Tuning a minibinder against a YlxR domain protein

The target was a YlxR domain-containing protein from Acidimicrobiia, possibly just one domain of the full protein.

Target sequence: MGVGPERTCVACRAIGPATEMVRLAWPEGAAGPRVDRTAPGRGAWLHPTDACLEALRVSDLARSFRRPATVDYLRSIVAACRAISDPRESDG

Its site was rich in arginine. A helical stretch held Val58, Ser59, Asp60, Ala62 and Arg63, with Arg57 just before it and Arg13 on a nearby strand. A loop followed, running through Arg66, Arg67, Pro68, Ala69 and Thr70 to Val71.

The binder was a 94-residue helical miniprotein: SDKEAILLMLAEQVDRVKELKRKARRLGDGAALREVERGERALNRLIKSSLKALRKIEKGEADSPEVEKLKEEFLDAFFKIDDIFRAQERRLNQ

Predicted starting complex, target first:
Amino acid sequence: MGVGPERTCVACRAIGPATEMVRLAWPEGAAGPRVDRTAPGRGAWLHPTDACLEALRVSDLARSFRRPATVDYLRSIVAACRAISDPRESDG
Amino acid sequence: SDKEAILLMLAEQVDRVKELKRKARRLGDGAALREVERGERALNRLIKSSLKALRKIEKGEADSPEVEKLKEEFLDAFFKIDDIFRAQERRLNQ
């Protein structure tokens, strides 16, 4: 049976395969959250699709990490997700 | 900083209230307008308490248990308000 882990997307709230999502982490001491599949601690999961990236709010980040968050953190996460989806943009 | 994030999160909600009121009035949706106004009253209370808390944060140790408790109280109240506004956005944007 399909046994891959499922996660809830912080933007759309749908449950789906983790393989279709990126993990966000906010490690102790870090200035803000980042895309990071391996960092220890609380993680949040996000579809890197245009729909979910456009729907993502600062409050979604703040809920997921239980920390105040800013639009700069949101912009950084959206940019990182788009770089993964379009390597031409990430290469600059 | 957490202070800057708190202030910006609150400022965004002030703008959000203005837009929600405008749309509820334009659509003639009195029930939505009443819910937005309920959220606005809660937001005004949160703004007052947050300004008091931020003065303590400026003077205190950034990672103290007192500061962390104040941040948790802010987030709890903020998310109740955010829930109200998300519900009215779904209602008014359908």

Its first helix lay against the target's Pro68 and Ala69, while its third offered a mix of hydrophobic and charged side chains to the stretch from Arg57 to Pro68. Every structure and binding outcome here came from computation, with nothing measured. Each mutant was built on the running best, initially the starting design, and its swaps were kept only if it came out ahead. Swapped residues always belong to the binder.

The thing to know about Asp76 to Asn with Arg86 to Leu is that the pair probably weakened the predicted interaction. Both sat in the third helix. Asn76 lost the salt bridge to the target's Arg66, and Leu86 gave up a salt bridge to its Asp60 and a hydrogen bond to its Ser59. The binder's Glu12 picked up hydrogen bonds to the target backbone, apparently too little to compensate.

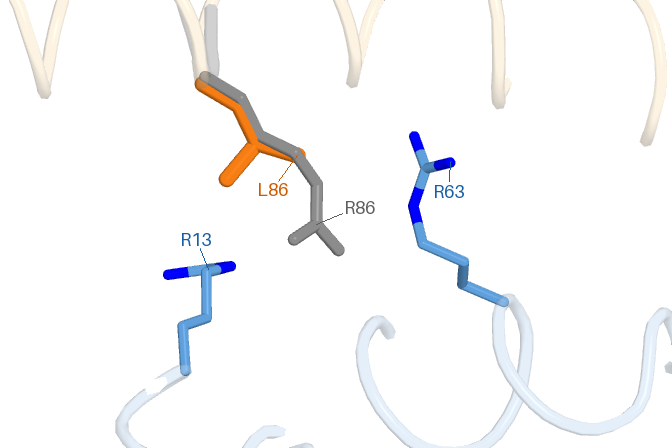
Arg86 to Leu near the target's Arg13 and Arg63, with the old binder laid onto the new pose; in close-ups the old side chain is gray, the new one orange and the target blue. Only one of the repeated predictions is pictured each time, with dashes for its possible hydrogen bonds; some don't hold up in repeat predictions, and the text doesn't count them.

Phe79 to Tyr, compared with the running best, produced far looser predicted binding. From the middle of the third helix, Phe79 had packed against the target's Ala62 and Arg63. The mutant could not be placed with confidence, so the cause is a guess: the added hydroxyl may have been too bulky or too polar for that spot.

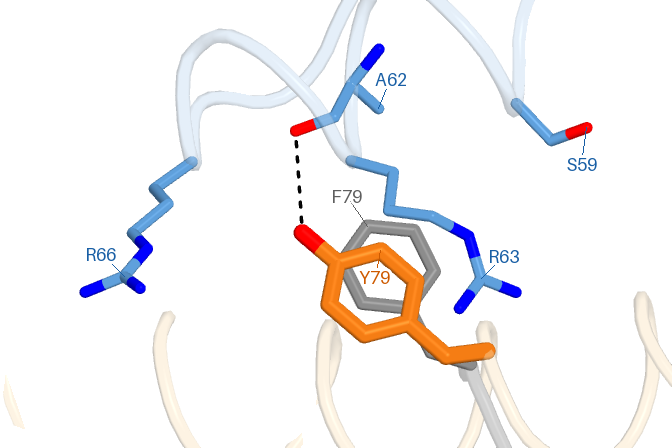
Phe79 to Tyr beside the target's Ser59, Ala62, Arg63 and Arg66.

Glu12 to Phe together with Phe79 to Tyr was expected to weaken binding greatly. Glu12, in the first helix, had only grazed the target's Val58. No reliable complex emerged, and since Tyr79 did that much damage alone, this said little about Phe12.

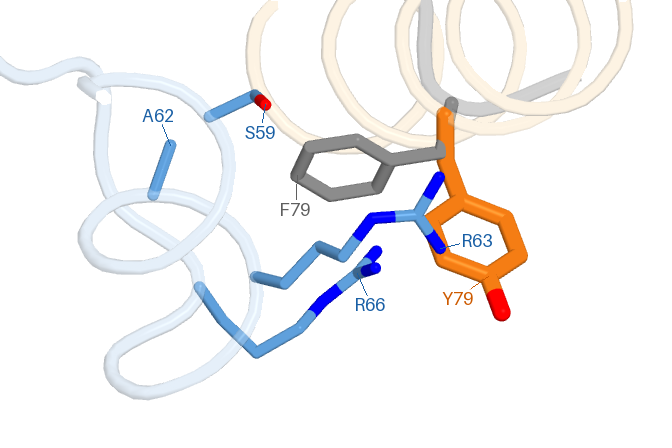
Phe79 to Tyr, laid onto the earlier pose, with the target's Ser59, Ala62, Arg63 and Arg66.

The binder bearing Leu75 to Phe underperformed the running best in the prediction. The ring rested on the same target residues as the leucine, Arg66, Arg67 and Pro68. Elsewhere, the binder's Ala5 lost touch with the target's Ala69 and its Arg16 settled against the target's Arg57. The larger side chain may have nudged the binder out of its fit along the loop.

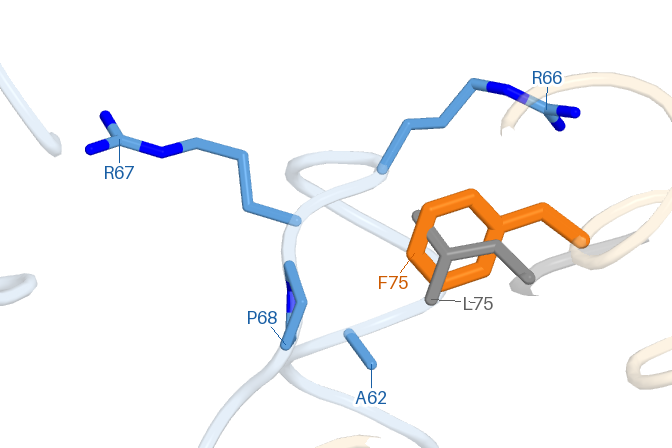
Leu75 to Phe among the target's Ala62, Arg66, Arg67 and Pro68.

Between the running best and the mutant with Glu72 to Asp and Asp83 to Lys, neither was the better predicted binder. The shorter acid at 72 still formed a salt bridge with the target's Arg66. Lys83 lost the bridge to the target's Arg63, while the binder's Leu8 gained contact with Thr70 on the target loop. The bridge from 83 looked dispensable, at least in this combination.

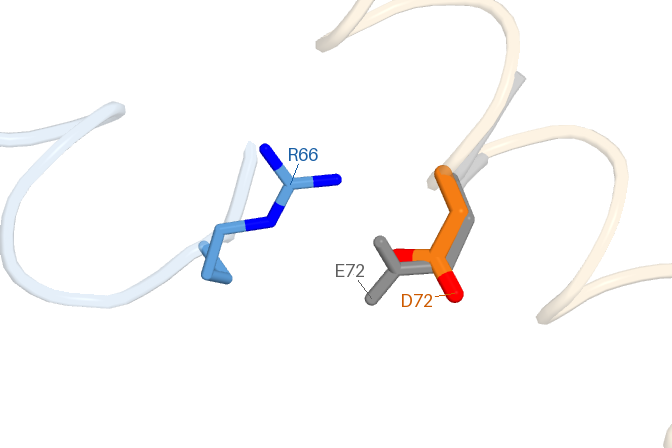
Glu72 to Asp next to the target's Arg66.

Phe79 to Glu with Asp83 to Ala sharply weakened the modelled interaction. The pair removed both the ring that packed on the target's Ala62 and Arg63 and a salt bridge to that same arginine. The resulting pose was too uncertain to read. Losing the ring was the likelier culprit, though the swaps were not separated.

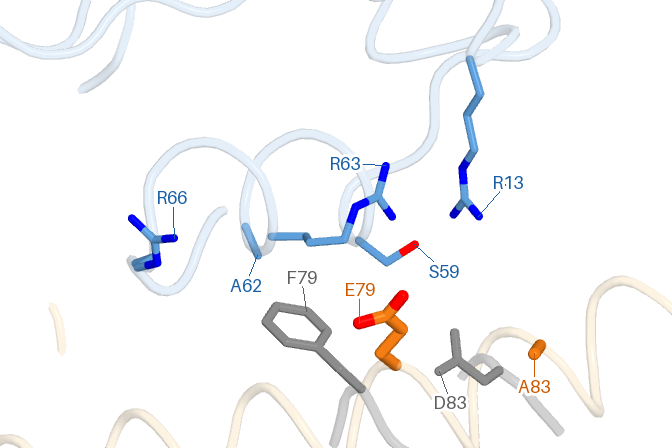
Phe79 to Glu and Asp83 to Ala, with the target's Arg13, Ser59, Ala62, Arg63 and Arg66.

Set against the running best, Arg16 to Lys with Phe79 to Tyr gave much looser predicted binding. Arg16, in the first helix, had sat near the like-charged Arg57 of the target, and lysine kept that positive charge. Again there was no trustworthy pose, and Tyr79 was enough to account for the drop.

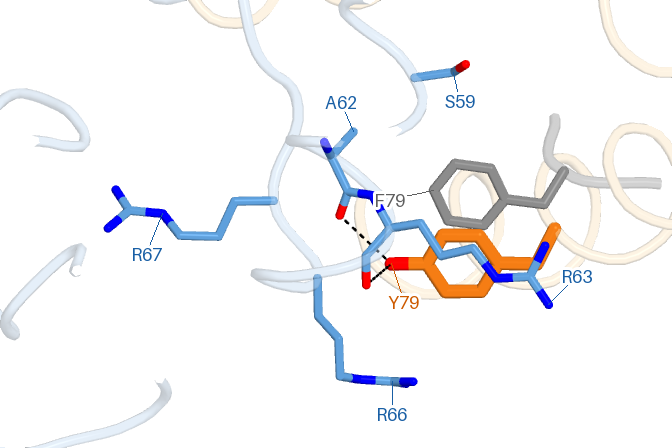
Phe79 to Tyr with the target's Ser59, Ala62, Arg63, Arg66 and Arg67.

Met9 to Lys was expected to weaken binding severely. Met9 had reached from the first helix to pack on the target's Pro68, and the mutant found no convincing placement. Lysine is similarly long and flexible but ends in a charge, which is presumably costly to bury against a proline on an already positive surface.

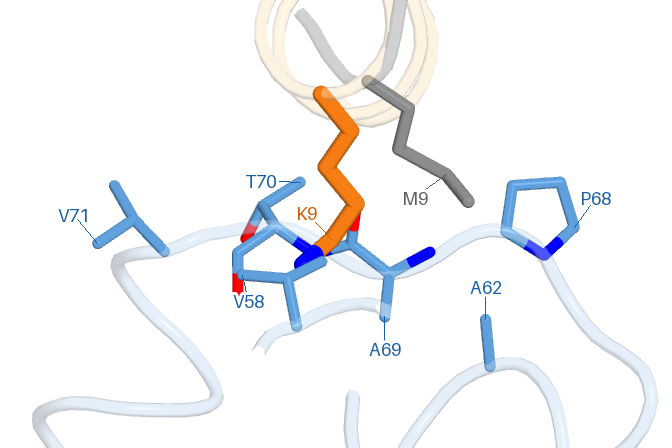
Met9 to Lys, laid onto the earlier pose, with the target's Val58, Ala62 and Pro68 through Val71.

The binder bearing Phe79 to Glu and Glu89 to Leu fell far short of the running best in the prediction. Glu79 formed salt bridges with the target's Arg63 and Arg66 but no longer packed on its Ala62. Leu89 lost the bridge to the target's Arg57, and the binder's Leu75 slipped off the target's Pro68. The new charge pairs evidently could not cover those combined losses.

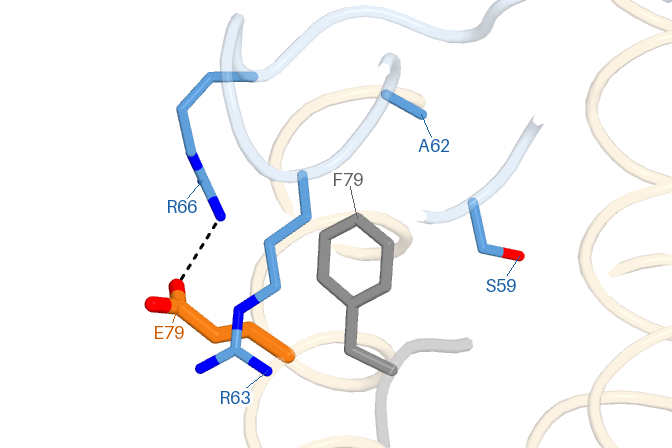
Phe79 to Glu facing the target's Ser59, Ala62, Arg63 and Arg66.

Of the running best and the mutant with Ala5 to Asp and Glu72 to Arg, the better predicted binder was the running best. Asp5 stayed on the target's Pro68 but traded its Ala69 for Thr70. Arg72 made no lasting contact, replacing a salt bridge to the target's Arg66 with a charge that would tend to repel it. Either swap could have been responsible.

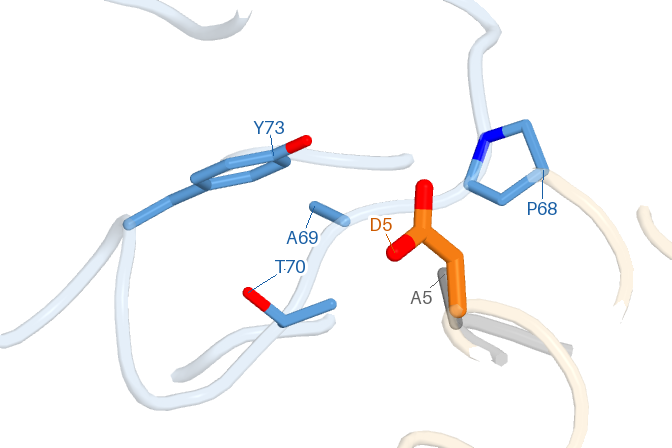
Ala5 to Asp beside the target's Pro68, Ala69, Thr70 and Tyr73.

The thing to know about Phe79 to Ser is that it greatly weakened the predicted interaction. No dependable pose was found. Small, polar serine probably could not cover the target's Ala62 and the hydrocarbon stem of Arg63 as the ring had.

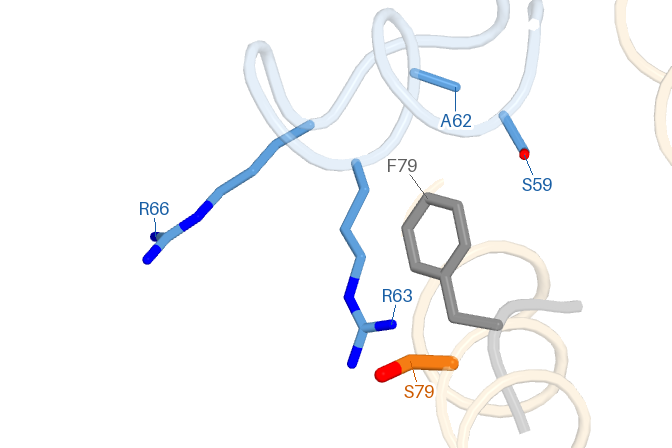
Phe79 to Ser with the target's Ser59, Ala62, Arg63 and Arg66.

Glu89 to Tyr produced looser predicted binding than the running best. Near the end of the third helix, Glu89 had paired with the target's Arg57, whereas tyrosine found no steady partner. The binder's Leu75 also left the target's Pro68, despite some new packing elsewhere. As a lone swap, this suggested that the acid helped anchor that end of the helix.

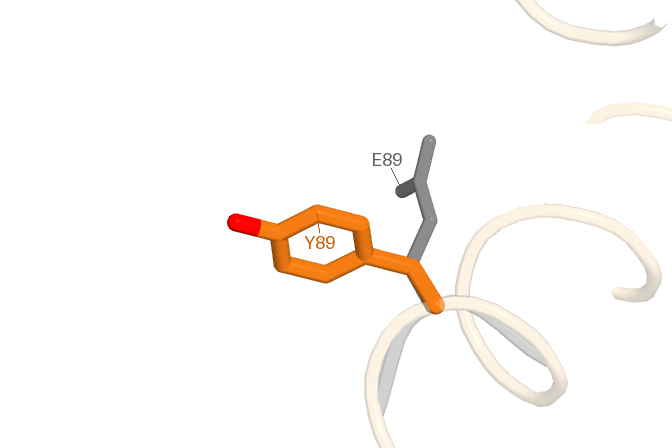
Glu89 to Tyr, with the old binder laid onto the new pose and no target residue close enough to draw.

Phe79 to Leu was expected to leave binding about as it was. Leucine still packed on the target's Arg63, though the contact with Ala62 and a backbone hydrogen bond to Arg63 were gone. Seen alongside Tyr, Ser and Glu, this suggested that the position needed a sizeable, fully nonpolar side chain, aromatic or not.

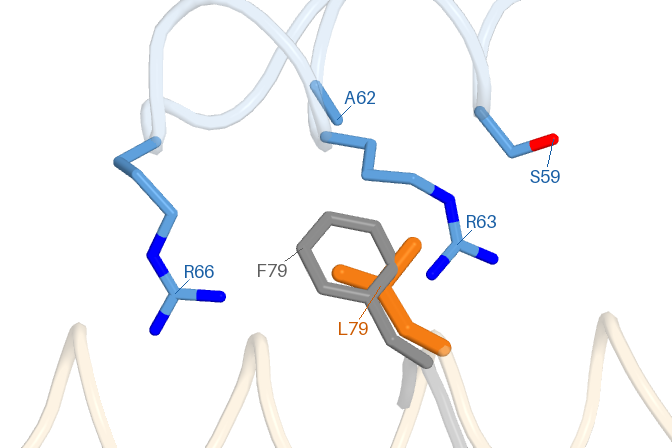
Phe79 to Leu against the target's Ser59, Ala62, Arg63 and Arg66.

The binder bearing Asp2 to Glu and Arg86 to Glu underperformed the running best in the prediction. Glu2 touched the target's Pro68 just as Asp2 had. An acid at 86 might seem suited to the target's nearby Arg57 and Arg63, but it engaged neither, and the links to Asp60 and Ser59 vanished. The binder's Leu75 also lost the target's Pro68. The contacts pointed toward position 86, without isolating it.

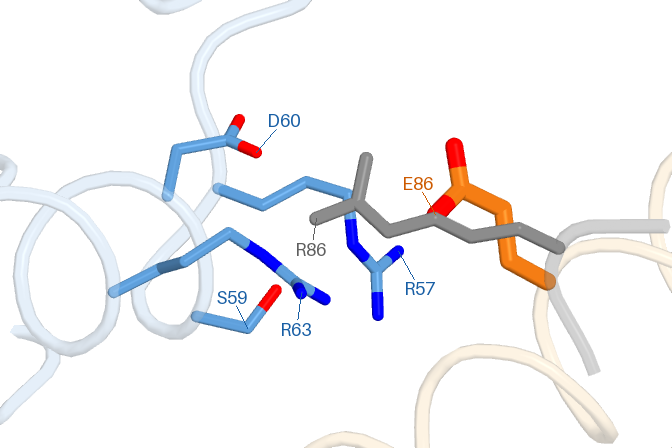
Arg86 to Glu near the target's Arg57, Ser59, Asp60 and Arg63.

Of the running best and the mutant with Asp83 to Ser and Glu89 to Arg, the running best was the better predicted binder by a wide margin. Ser83 only brushed the target's Arg63, and Arg89 put a positive charge beside its Arg57, so both salt bridges were gone. Given the earlier tolerance of Lys83, the reversal at 89 seemed the more likely cause.

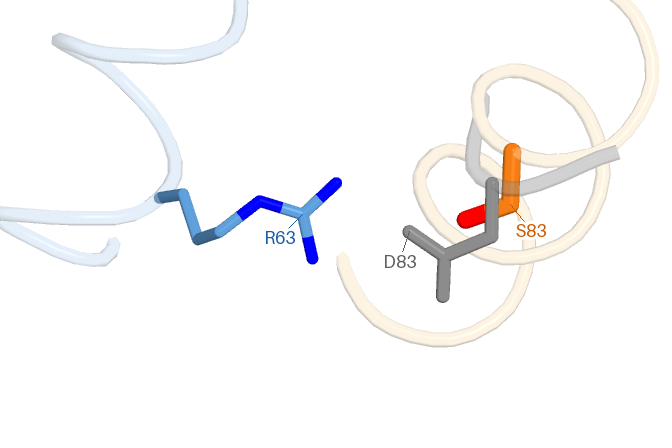
Asp83 to Ser next to the target's Arg63.

The thing to know about Glu12 to Gln with Glu72 to Gln is that the pair strengthened the predicted interaction. Gln12 still only skimmed the target's Val58. Gln72 exchanged its salt bridge for hydrogen bonds to both the side chain and backbone of the target's Arg66. An amide can donate as well as accept hydrogen bonds, which may have helped, but neither swap was tested alone. Both were kept in the new running best.

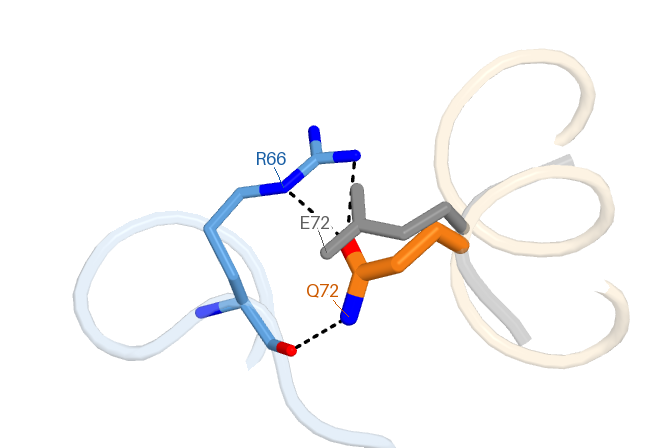
Glu72 to Gln beside the target's Arg66.

Leu8 to Asp, compared with that running best, produced tighter predicted binding. In that design Leu8, on the first helix, packed on the target's Thr70 and Val71. Aspartate kept those contacts and added a hydrogen bond to the Val71 backbone, plausibly drawing the helix in: the binder's Ala5 now met the target's Thr70, and its Met9 and Gln12 engaged the target's Val58. The binder's Arg86 lost its hydrogen bond to the target's Ser59 but also moved away from the like-charged Arg57. This swap was kept too.

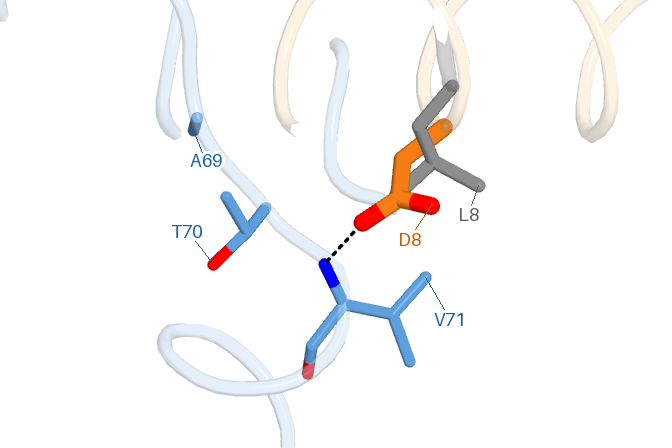
Leu8 to Asp with the target's Ala69, Thr70 and Val71.

The overall best design therefore carried Leu8 to Asp, Glu12 to Gln and Glu72 to Gln. It was predicted to bind far better than the start, with a confidently modelled interface.

Final sequence: SDKEAILDMLAQQVDRVKELKRKARRLGDGAALREVERGERALNRLIKSSLKALRKIEKGEADSPEVEKLKQEFLDAFFKIDDIFRAQERRLNQ

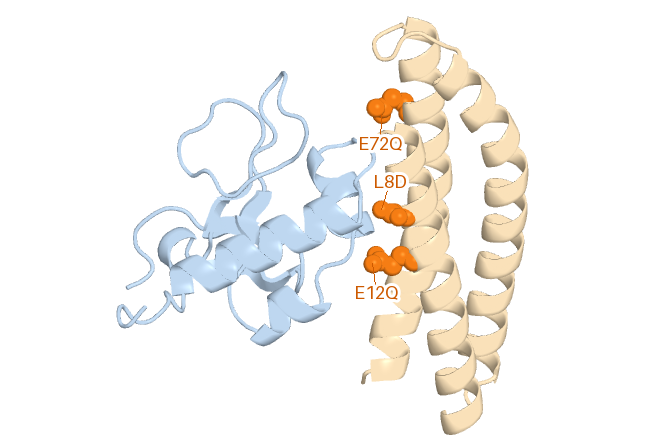
The whole final complex, with the target pale blue, the binder pale orange and the changed side chains as orange spheres.

For this target, the predictions favored a well-fitted hydrophobic center: Met9 against the target's Val58, Ala62 and Pro68, Leu75 along its Arg66 to Pro68 loop, and Phe or Leu at 79 on its Arg63. Around that center they favored polar side chains that reached the target's backbone. Asp8 at the target's Val71 was the clearest case, and Gln12 and Gln72, at its Val58 and Arg66, helped as a pair.

Among charges, the predictions favored an acid at 89 for the target's Arg57 and, less certainly, Asp76 for its Arg66 and Arg86 for its Asp60, while the acid at 83 seemed more negotiable. They argued against lysine at 9, a bulky ring at 75, polar or charged groups at 79 (even tyrosine's hydroxyl), and probably arginine at 72 or 89. Despite all the target's arginines, extra acid was no general recipe: it paid in the models where it added a backbone hydrogen bond and left the packing intact.